# Fitting a minibinder to the surface of MgrA

An arginine lies at the centre of this site on MgrA, an HTH-type transcriptional regulator from Bacilli. Its side chain has a positively charged tip on a long hydrocarbon stem, and its neighbours are a mixture of charged, polar and nonpolar residues. What follows is a ranked series of variants of a 92-residue minibinder directed at that surface. Every structure, and every gain, loss or tie, is computed rather than measured.

Target sequence: MKLEKVSQLLYQLKIVNQEMTAKFEKSTGYSITRYQLMMILKCKGRCSQSQLQNELKIDSAAVTRHLKLLEEKNLVKRERNKENNREVFVEITDKAKNDLALCAKKHDDSLDESQQILNIGLSDLEEEQLLELLTKLTQ

Starting binder: MSLIERLKEVVRNGGPAGRQARADARAVNARYQRGELNNDEVLAEFDDILLRFGKERFKDDPEAFQAFMRILDQFDHDPAALRRALEEVAAM

Computed backbone of the complex, before any changes:
Amino acid sequence: MKLEKVSQLLYQLKIVNQEMTAKFEKSTGYSITRYQLMMILKCKGRCSQSQLQNELKIDSAAVTRHLKLLEEKNLVKRERNKENNREVFVEITDKAKNDLALCAKKHDDSLDESQQILNIGLSDLEEEQLLELLTKLTQ
Amino acid sequence: MSLIERLKEVVRNGGPAGRQARADARAVNARYQRGELNNDEVLAEFDDILLRFGKERFKDDPEAFQAFMRILDQFDHDPAALRRALEEVAAM
């Protein structure tokens, strides 16, 4: 791909990211990063902070900030490993599981386009293809 | 406007909380320059300063707090930019 095409692609990704994450936060009340943190914990169970850092590919200070914000709202619990003082374990709470279920139900049951998180004009197949391509780029 | 300039503008307009964040940033940057903090430790300190600032400055305005956190969250993948932001906030 020539440089001019690379620049066009990157600019579209910048716009799409800014617009869609803003809509996501407005609709759900969660940043995409904090929502993803809760989803990882919901799906994988108890995780270390290092594992969450690796899964999200963010800086260690950043993962700590996100977890503090979630902990303050009783959405996660953190516990220091007694056998390794530098290791912190994280679990999702029942409150967070319930909040995630309500967010999903509201989105999945919505007939009102103004309440949809993504109103991007793609078919379901195109959305799956886009996710697959983006996942390839981040590997 | 760059991400660092956006952060600086919010802190500059942050009143008493902004003045406290700038003072705290100066202290942390001085410790870093003296070799008392490594690269990870200084980022953890500055991230905490910014989180405390955001909570105090926007304690009665959840939408503004979310907007501030969106600025801070954009540093998540760029620790070098956040370290530069520390130096610039400390110099304000």
């Amino acid at each position: 791909m020539k440089l001019e095409k690379v620049s066009q692609l990157l600019y579209q990704l910048k716009i799409v990211n800014q617009e869609m994450t803003a809509k996501f936060e407005k609709s759900t009340g969660y940043s995409i990063t904090r929502y993803q943190l809760m989803m990882i914990l919901k799906c994988k169970g108890r995780c270390s902070q290092s594992q969450l850092q690796n899964e999200l590919k963010i800086d260690s200070a950043a993962v700590t900030r996100h977890l503090k914000l979630l902990e303050e709202k009783n959405l996660v619990k953190r516990e220091r490993n007694k056998e390794n003082n530098r290791e912190v374990f994280v679990e999702i709470t029942d409150k967070a599981k319930n909040d995630l279920a309500l967010c999903a139900k509201k989105h999945d049951d919505s007939l009102d386009e103004s309440q949809q998180i993504l109103n991007i004009g793609l078919s379901d197949l195109e959305e799956e293809q886009l996710l697959e391509l983006l996942t390839k780029l981040t590997q | 406007m760059s991400l660092i300039e956006r952060l600086k503008e919010v802190v500059r307009n942050g009143g008493p909380a902004g003045r406290q964040a700038r003072a705290d940033a100066r202290a942390v940057n001085a410790r870093y320059q003296r070799g008392e903090l490594n690269n990870d430790e200084v980022l953890a300190e500055f991230d905490d300063i910014l989180l405390r600032f955001g909570k105090e400055r926007f304690k009665d305005d959840p939408e503004a707090f979310q907007a501030f956190m969106r600025i801070l969250d954009q540093f998540d993948h760029d620790p070098a930019a956040l370290r530069r932001a520390l130096e610039e906030v400390a110099a304000m």

The binder meets MgrA mainly through helices 3 and 4, which surround that arginine, Arg65. Each design is made from the best one so far, called the parent, and compared with it. All substitutions are in the binder.

## The end of helix 4

His77, in the loop after helix 4, rests against target Ile58 and hydrogen-bonds to the backbone of target Lys57. Would His77Asp disrupt binding?

No, it is predicted to enhance binding. Asp77 only grazes Lys57 and gives up the histidine's interactions, so the contacts do not explain the gain. Asp77 is carried forward.

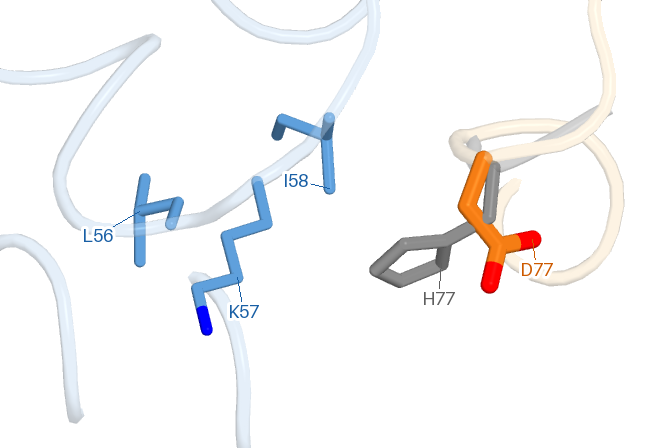
His77Asp beside target Leu56, Lys57 and Ile58, with the old side chain in gray, the new one in orange and target residues in blue. These views use one predicted model apiece and draw its polar contacts as dashes; only those that persist from model to model count as bonds in the text.

Asp76, on helix 4, forms a salt bridge with target Arg65 and a hydrogen bond to target His66. It also lies against the target's Ile58 and Ala62, and its backbone hydrogen-bonds to that of target Asp59. Is the Asp76His variant a poorer binder than the parent?

Yes, it is modelled as a far poorer binder, and the parent stays. No reliable placement on the target emerges, so there are no new contacts to read. Presumably a bulkier ring without a negative charge cannot replace a carboxylate beside Arg65 and His66.

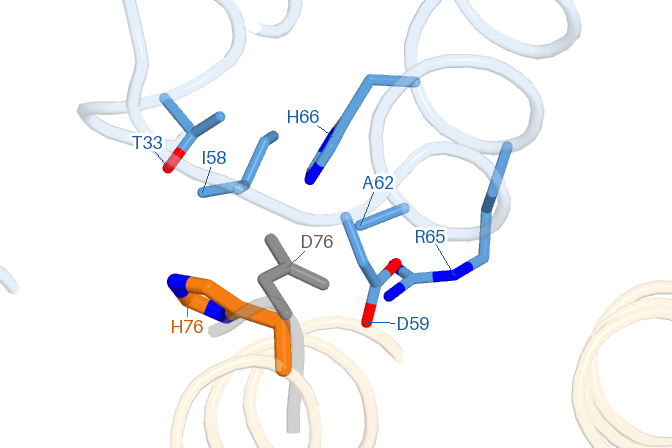
Asp76His among target Ile58, Asp59, Ala62, Arg65 and His66.

Another design pairs Asp76Tyr, at that same well-connected aspartate, with Leu43Arg on helix 3, where the leucine only brushes target Asp59 and Ala61. What would you expect the pair to do to the strength of binding, if anything?

The prediction is a large weakening, and neither substitution is kept. Arg43 forms a salt bridge with Asp59. Tyr76 leans on target Ala62 and Arg65 but lacks the aspartate's salt bridge and hydrogen bonds, while binder Asp73 trades its bridge to target Arg34 for a hydrogen bond to target His66. Given the histidine result, losing Asp76 is the likely cause, though Arg43 is not tested alone.

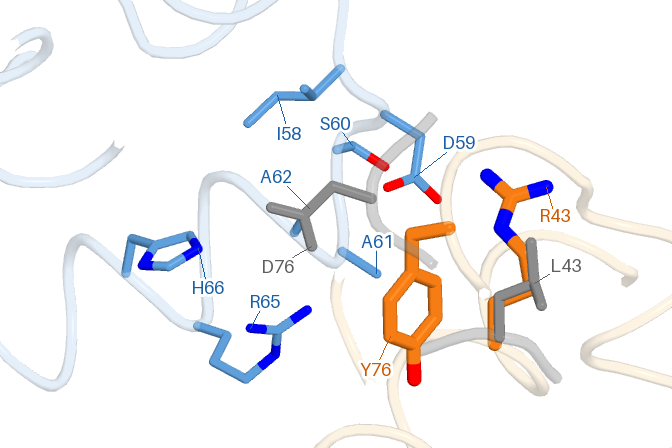
Asp76Tyr and Leu43Arg with target Asp59, Ala61, Ala62, Arg65 and His66.

## Along helix 3

In the parent, Leu51 lies against target Arg65, and Lys55 forms a salt bridge with target Glu72. Would Leu51His together with Lys55Arg disrupt binding?

Yes, predicted binding is weaker, so the parent stands. Arg55 keeps the salt bridge, but His51 leaves Arg65 to touch target Leu69 and hydrogen-bond to Glu72. Binder Met69 also moves its contact from Arg65 to Leu69. Reduced nonpolar cover for the arginine may be the cost, although this design cannot separate the two substitutions.

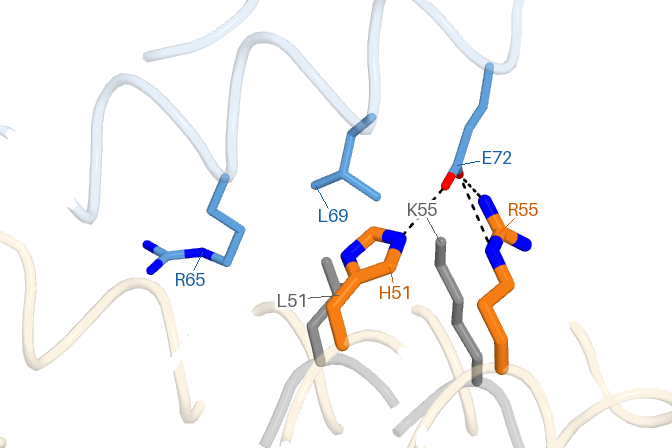
Leu51His and Lys55Arg facing target Arg65, Leu69 and Glu72.

Leu43 makes only glancing contact with target Asp59 and Ala61, and its neighbour Ala44 just reaches Ala61. Is a variant with Leu43Val and Ala44Glu a poorer binder than the parent?

No, it is computed to be a better binder, and both substitutions enter the parent. The new side chains touch the target as lightly as the old ones, but Pro79, on binder helix 5, now settles against Asp59. A small adjustment in how the binder sits could account for the gain, which cannot be assigned to either substitution.

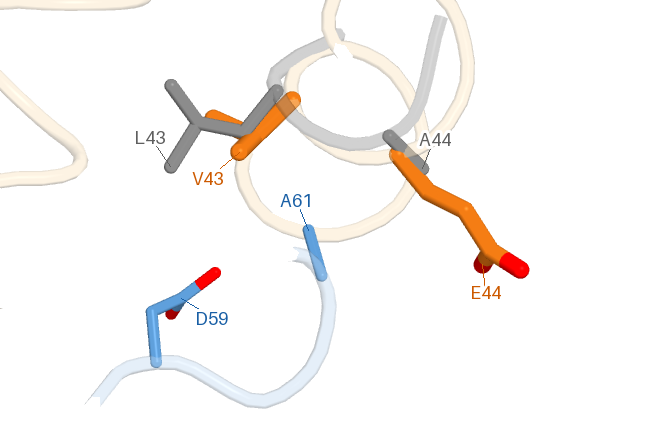
Leu43Val and Ala44Glu near target Asp59 and Ala61.

## Around target Arg65 and Glu25

Leu51 now contacts the target's Arg65, Lys68 and Leu69, while Leu72 presses on Arg65 from helix 4. What would you expect from Leu51Asp combined with Leu72Glu?

Modelled binding becomes much weaker, and the design is set aside. Glu72 of the binder makes a salt bridge with Arg65, but binder Asp47 loses its own. Asp51 sits near the like charge of target Glu72, and binder Phe65 loses contact with Leu69. Charge repulsion and lost nonpolar packing probably both contribute.

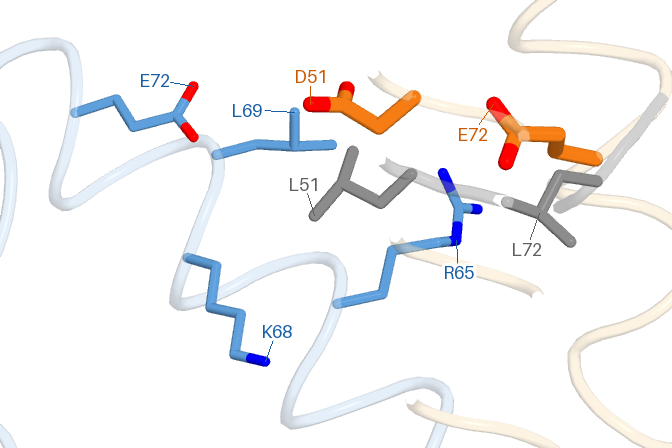
Leu51Asp and Leu72Glu with target Arg65, Lys68, Leu69 and Glu72.

Glu44 scarcely reaches target Ala61, whereas Arg70, on helix 4, forms a salt bridge with target Glu25. Would Glu44Asp with Arg70Met disrupt binding?

Yes, binding is predicted to suffer, and the parent is retained. Asp44 remains peripheral. Met70 rests against target Ala22 and Glu25 but has no charge to pair with the glutamate. The missing salt bridge is the more plausible cause, though neither substitution is isolated.

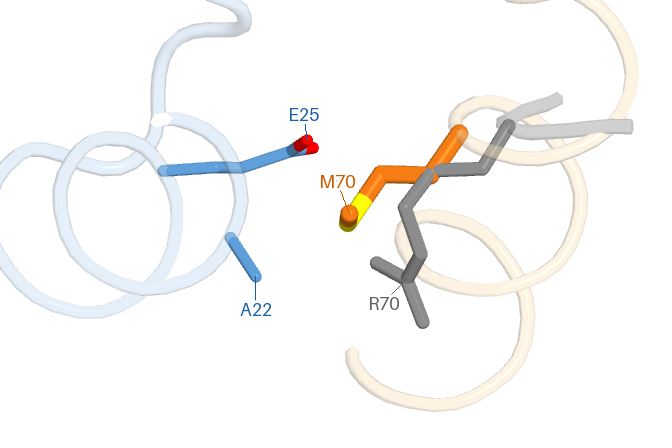
Arg70Met beside target Ala22 and Glu25.

Now take Leu72Glu alone, replacing the leucine that lies against target Arg65. Is this variant a poorer binder than the parent?

Yes, it is predicted to be far poorer, and Leu72 stays. The glutamate still touches Arg65 and adds a salt bridge, yet binder Leu51 loses contact with Arg65 and target Lys68. This substitution could by itself account for a large loss in the earlier pairing with Leu51Asp. With the binder's Asp47, Asp73 and Asp76 already around it, the arginine seems to benefit more from a nonpolar neighbour than from another acid, which is costly to strip of water.

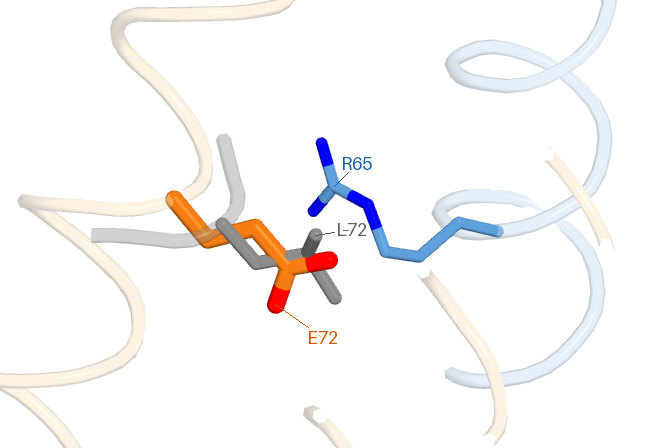
Leu72Glu against target Arg65.

## The aspartates of helix 4

Asp73 forms salt bridges with target Arg34 and Arg65. One turn along, Asp76 engages Arg65, target His66 and the backbone of target Asp59. What should Asp73Pro with Asp76Thr do to the strength of binding?

The computed effect is a severe weakening, and the parent is unchanged. The variant has no dependable bound arrangement. Both carboxylates are gone, and proline, lacking a backbone amide hydrogen, may also distort the helix. These possible causes cannot be told apart here.

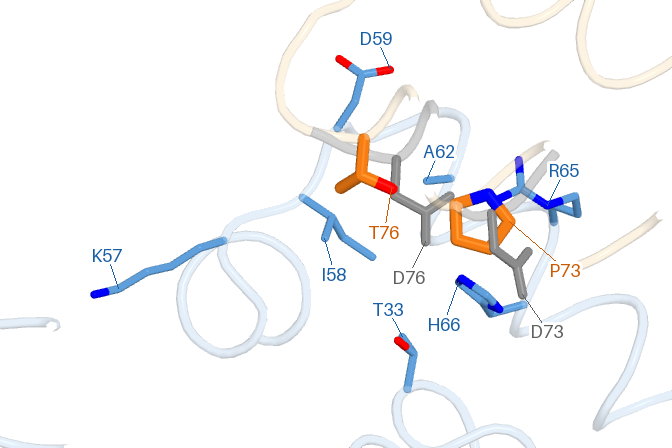
Asp73Pro and Asp76Thr laid onto the parent's pose, near target Ile58, Asp59, Ala62, Arg65 and His66.

Arg70 pairs with target Glu25, and Asp73 with target Arg34 and Arg65. Would Arg70Lys and Asp73Glu, which preserve both charges, disrupt binding?

Yes, predicted binding is badly disrupted, and the pair is dropped. The binder cannot be placed with any certainty, so the explanation is tentative. Charge alone is apparently not enough, and the length or shape of at least one of these side chains seems to matter.

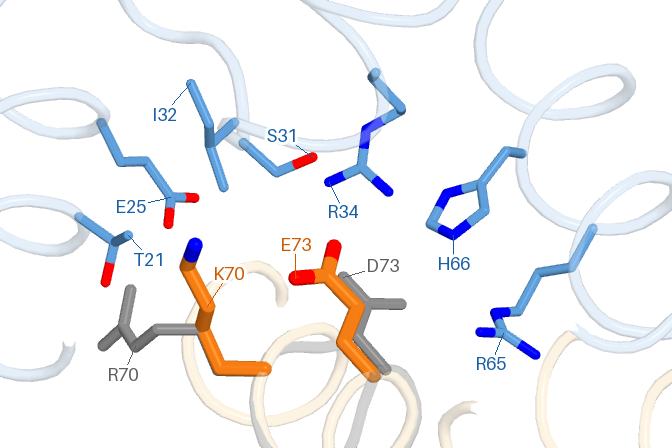
Arg70Lys and Asp73Glu superimposed on the parent's pose, with target Glu25, Arg34, Arg65 and His66.

Pro79 rests on target Asp59, close to where Asp76 bonds with that residue's backbone and with target Arg65 and His66. Is a variant with Asp76Met and Pro79Ile a poorer binder than the parent?

Yes, it is expected to be far poorer and is not carried forward. No trustworthy complex is obtained. Ile79 may contribute, but methionine shares a shortcoming with histidine, tyrosine and threonine at position 76: none offers Arg65 a negative charge.

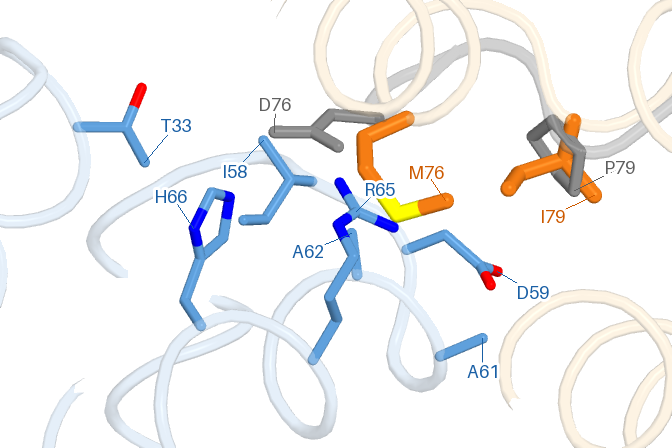
Asp76Met and Pro79Ile laid onto the parent's pose, near target Ile58, Asp59, Ala62, Arg65 and His66.

## The nonpolar contacts and the rim

Binder Met69, on helix 4, only skims target Leu69, and Glu44 does the same with target Ala61. What would you expect Met69Ile and Glu44Ala to do to binding, if anything?

They are predicted to strengthen it, and this design becomes the parent. Ile69 packs against Leu69, and binder Lys55 adds close contact to its salt bridge with target Glu72. Ala44, the starting residue restored, still hardly meets Ala61. A branched, less flexible side chain plausibly fits the leucine better, although a share for Ala44 cannot be excluded.

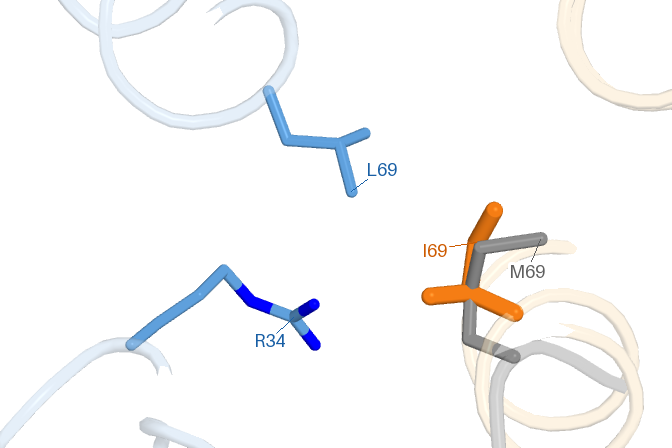
Met69Ile with target Arg34 and Leu69.

Neither Ala21, on helix 2, nor Asp77, in the loop, keeps a consistent contact with the target in this parent. Would Ala21Leu with Asp77Phe disrupt binding?

No, modelled binding looks undisturbed, and without a gain the parent stays. Phe77 lies against target Lys57 and Ile58, much where the original histidine did. Together, the variants at position 77 suggest that extra contact at this edge is worth little.

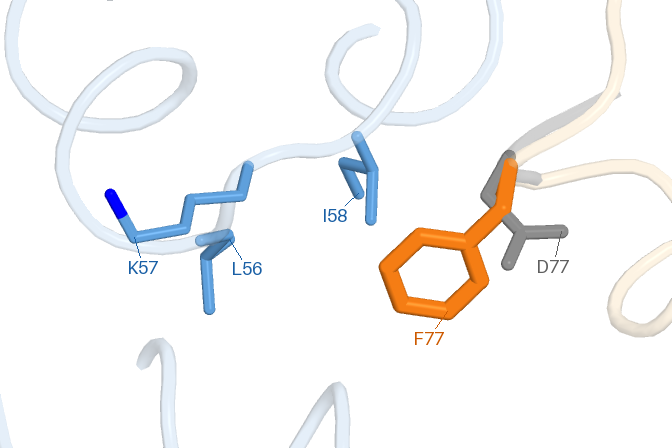
Asp77Phe beside target Leu56, Lys57 and Ile58.

Leu72 still flanks target Arg65. Is the Leu72Ser variant, with a small, uncharged polar side chain there, a poorer binder than the parent?

Yes, it is computed to be a much poorer binder, so the leucine remains. Ser72 touches Arg65 and makes a backbone hydrogen bond to it, but binder Asp47 and Leu51 no longer pack against that arginine. Serine and glutamate both loosen the neighbouring contacts, which suggests that leucine's nonpolar bulk helps hold Arg65 in place.

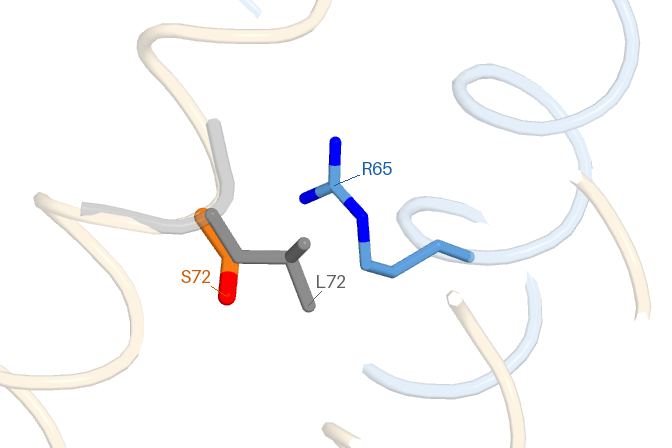
Leu72Ser against target Arg65.

Arg70 retains its salt bridge with target Glu25. What would you expect Arg70Lys to do on its own?

Probably nothing, as predicted binding is about the same, and the parent keeps its arginine. Lys70 lies against Glu25 and preserves the bridge, so either positive side chain appears to serve. This points to Asp73Glu as the likely cause of the large loss when the two were combined, though that design had a different parent.

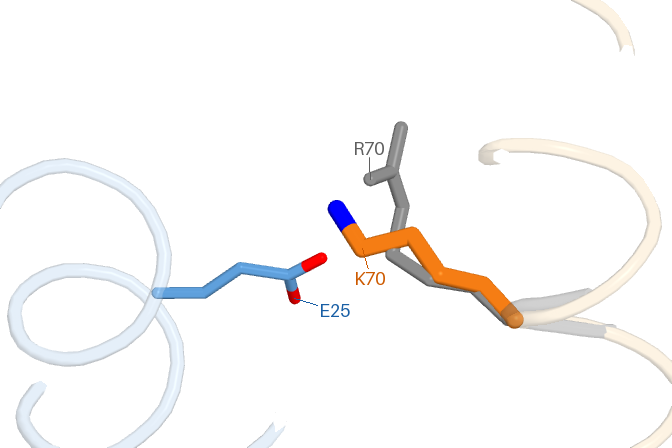
Arg70Lys facing target Glu25.

Lys55 both touches target Glu72 and pairs with its charge, while Ala21 has no lasting target contact. Would Ala21Leu with Lys55Arg disrupt binding?

No, computed binding is essentially unchanged, and neither substitution is adopted. Arg55 maintains the salt bridge, although binder Leu51 loses contact with target Leu69. Since arginine seems tolerated here, Leu51His is the likelier source of the loss in its earlier pairing with Lys55Arg.

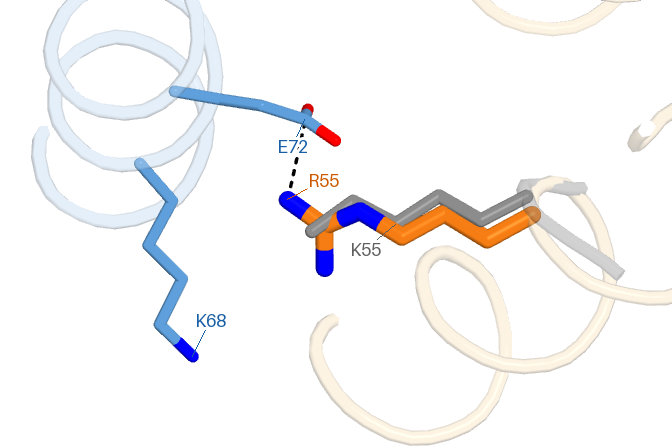
Lys55Arg near target Lys68 and Glu72.

## The whole interface

The best design is the one produced by Glu44Ala and Met69Ile. It differs from the start by Leu43Val, Met69Ile and His77Asp, ranks far above it, and has a confidently predicted interface.

Its sequence: MSLIERLKEVVRNGGPAGRQARADARAVNARYQRGELNNDEVVAEFDDILLRFGKERFKDDPEAFQAFIRILDQFDDDPAALRRALEEVAAM

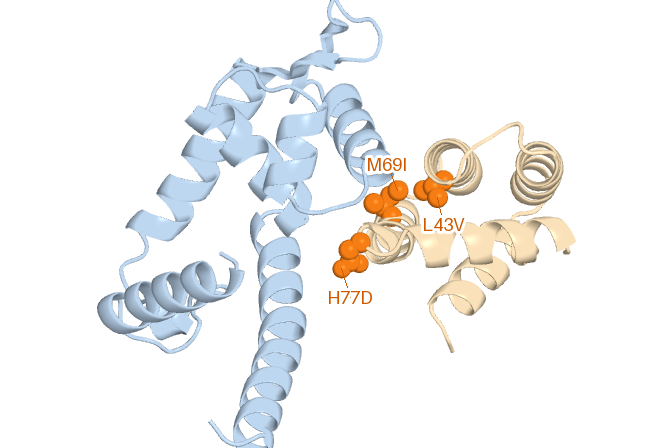
The whole final complex, with the target in pale blue, the binder in pale orange and the side chains that differ from the start as orange spheres.

What does MgrA want from a binder? The predictions favor satisfying both the charge and the hydrocarbon stem of target Arg65. The binder's Asp47, Asp73 and Asp76 supply the opposite charge. The evidence for aspartate is strongest at position 76, indirect at 73, where even glutamate appears unsuitable, and only structural at 47. Leu72, and probably Leu51, supply the nonpolar packing, which Phe65 and Ile69 extend over target Leu69.

At the rim, the predictions favor lysine or arginine at binder positions 55 and 70, facing target Glu72 and Glu25 respectively. Valine at 43, alanine at 44 and aspartate at 77 serve well despite making little contact. The changes to avoid are replacing Asp73 or Asp76, putting polar or acidic side chains at 51 or 72, and probably removing the positive charge at 70. In these models, a new salt bridge or hydrogen bond does not make up for disturbing the packing around Arg65.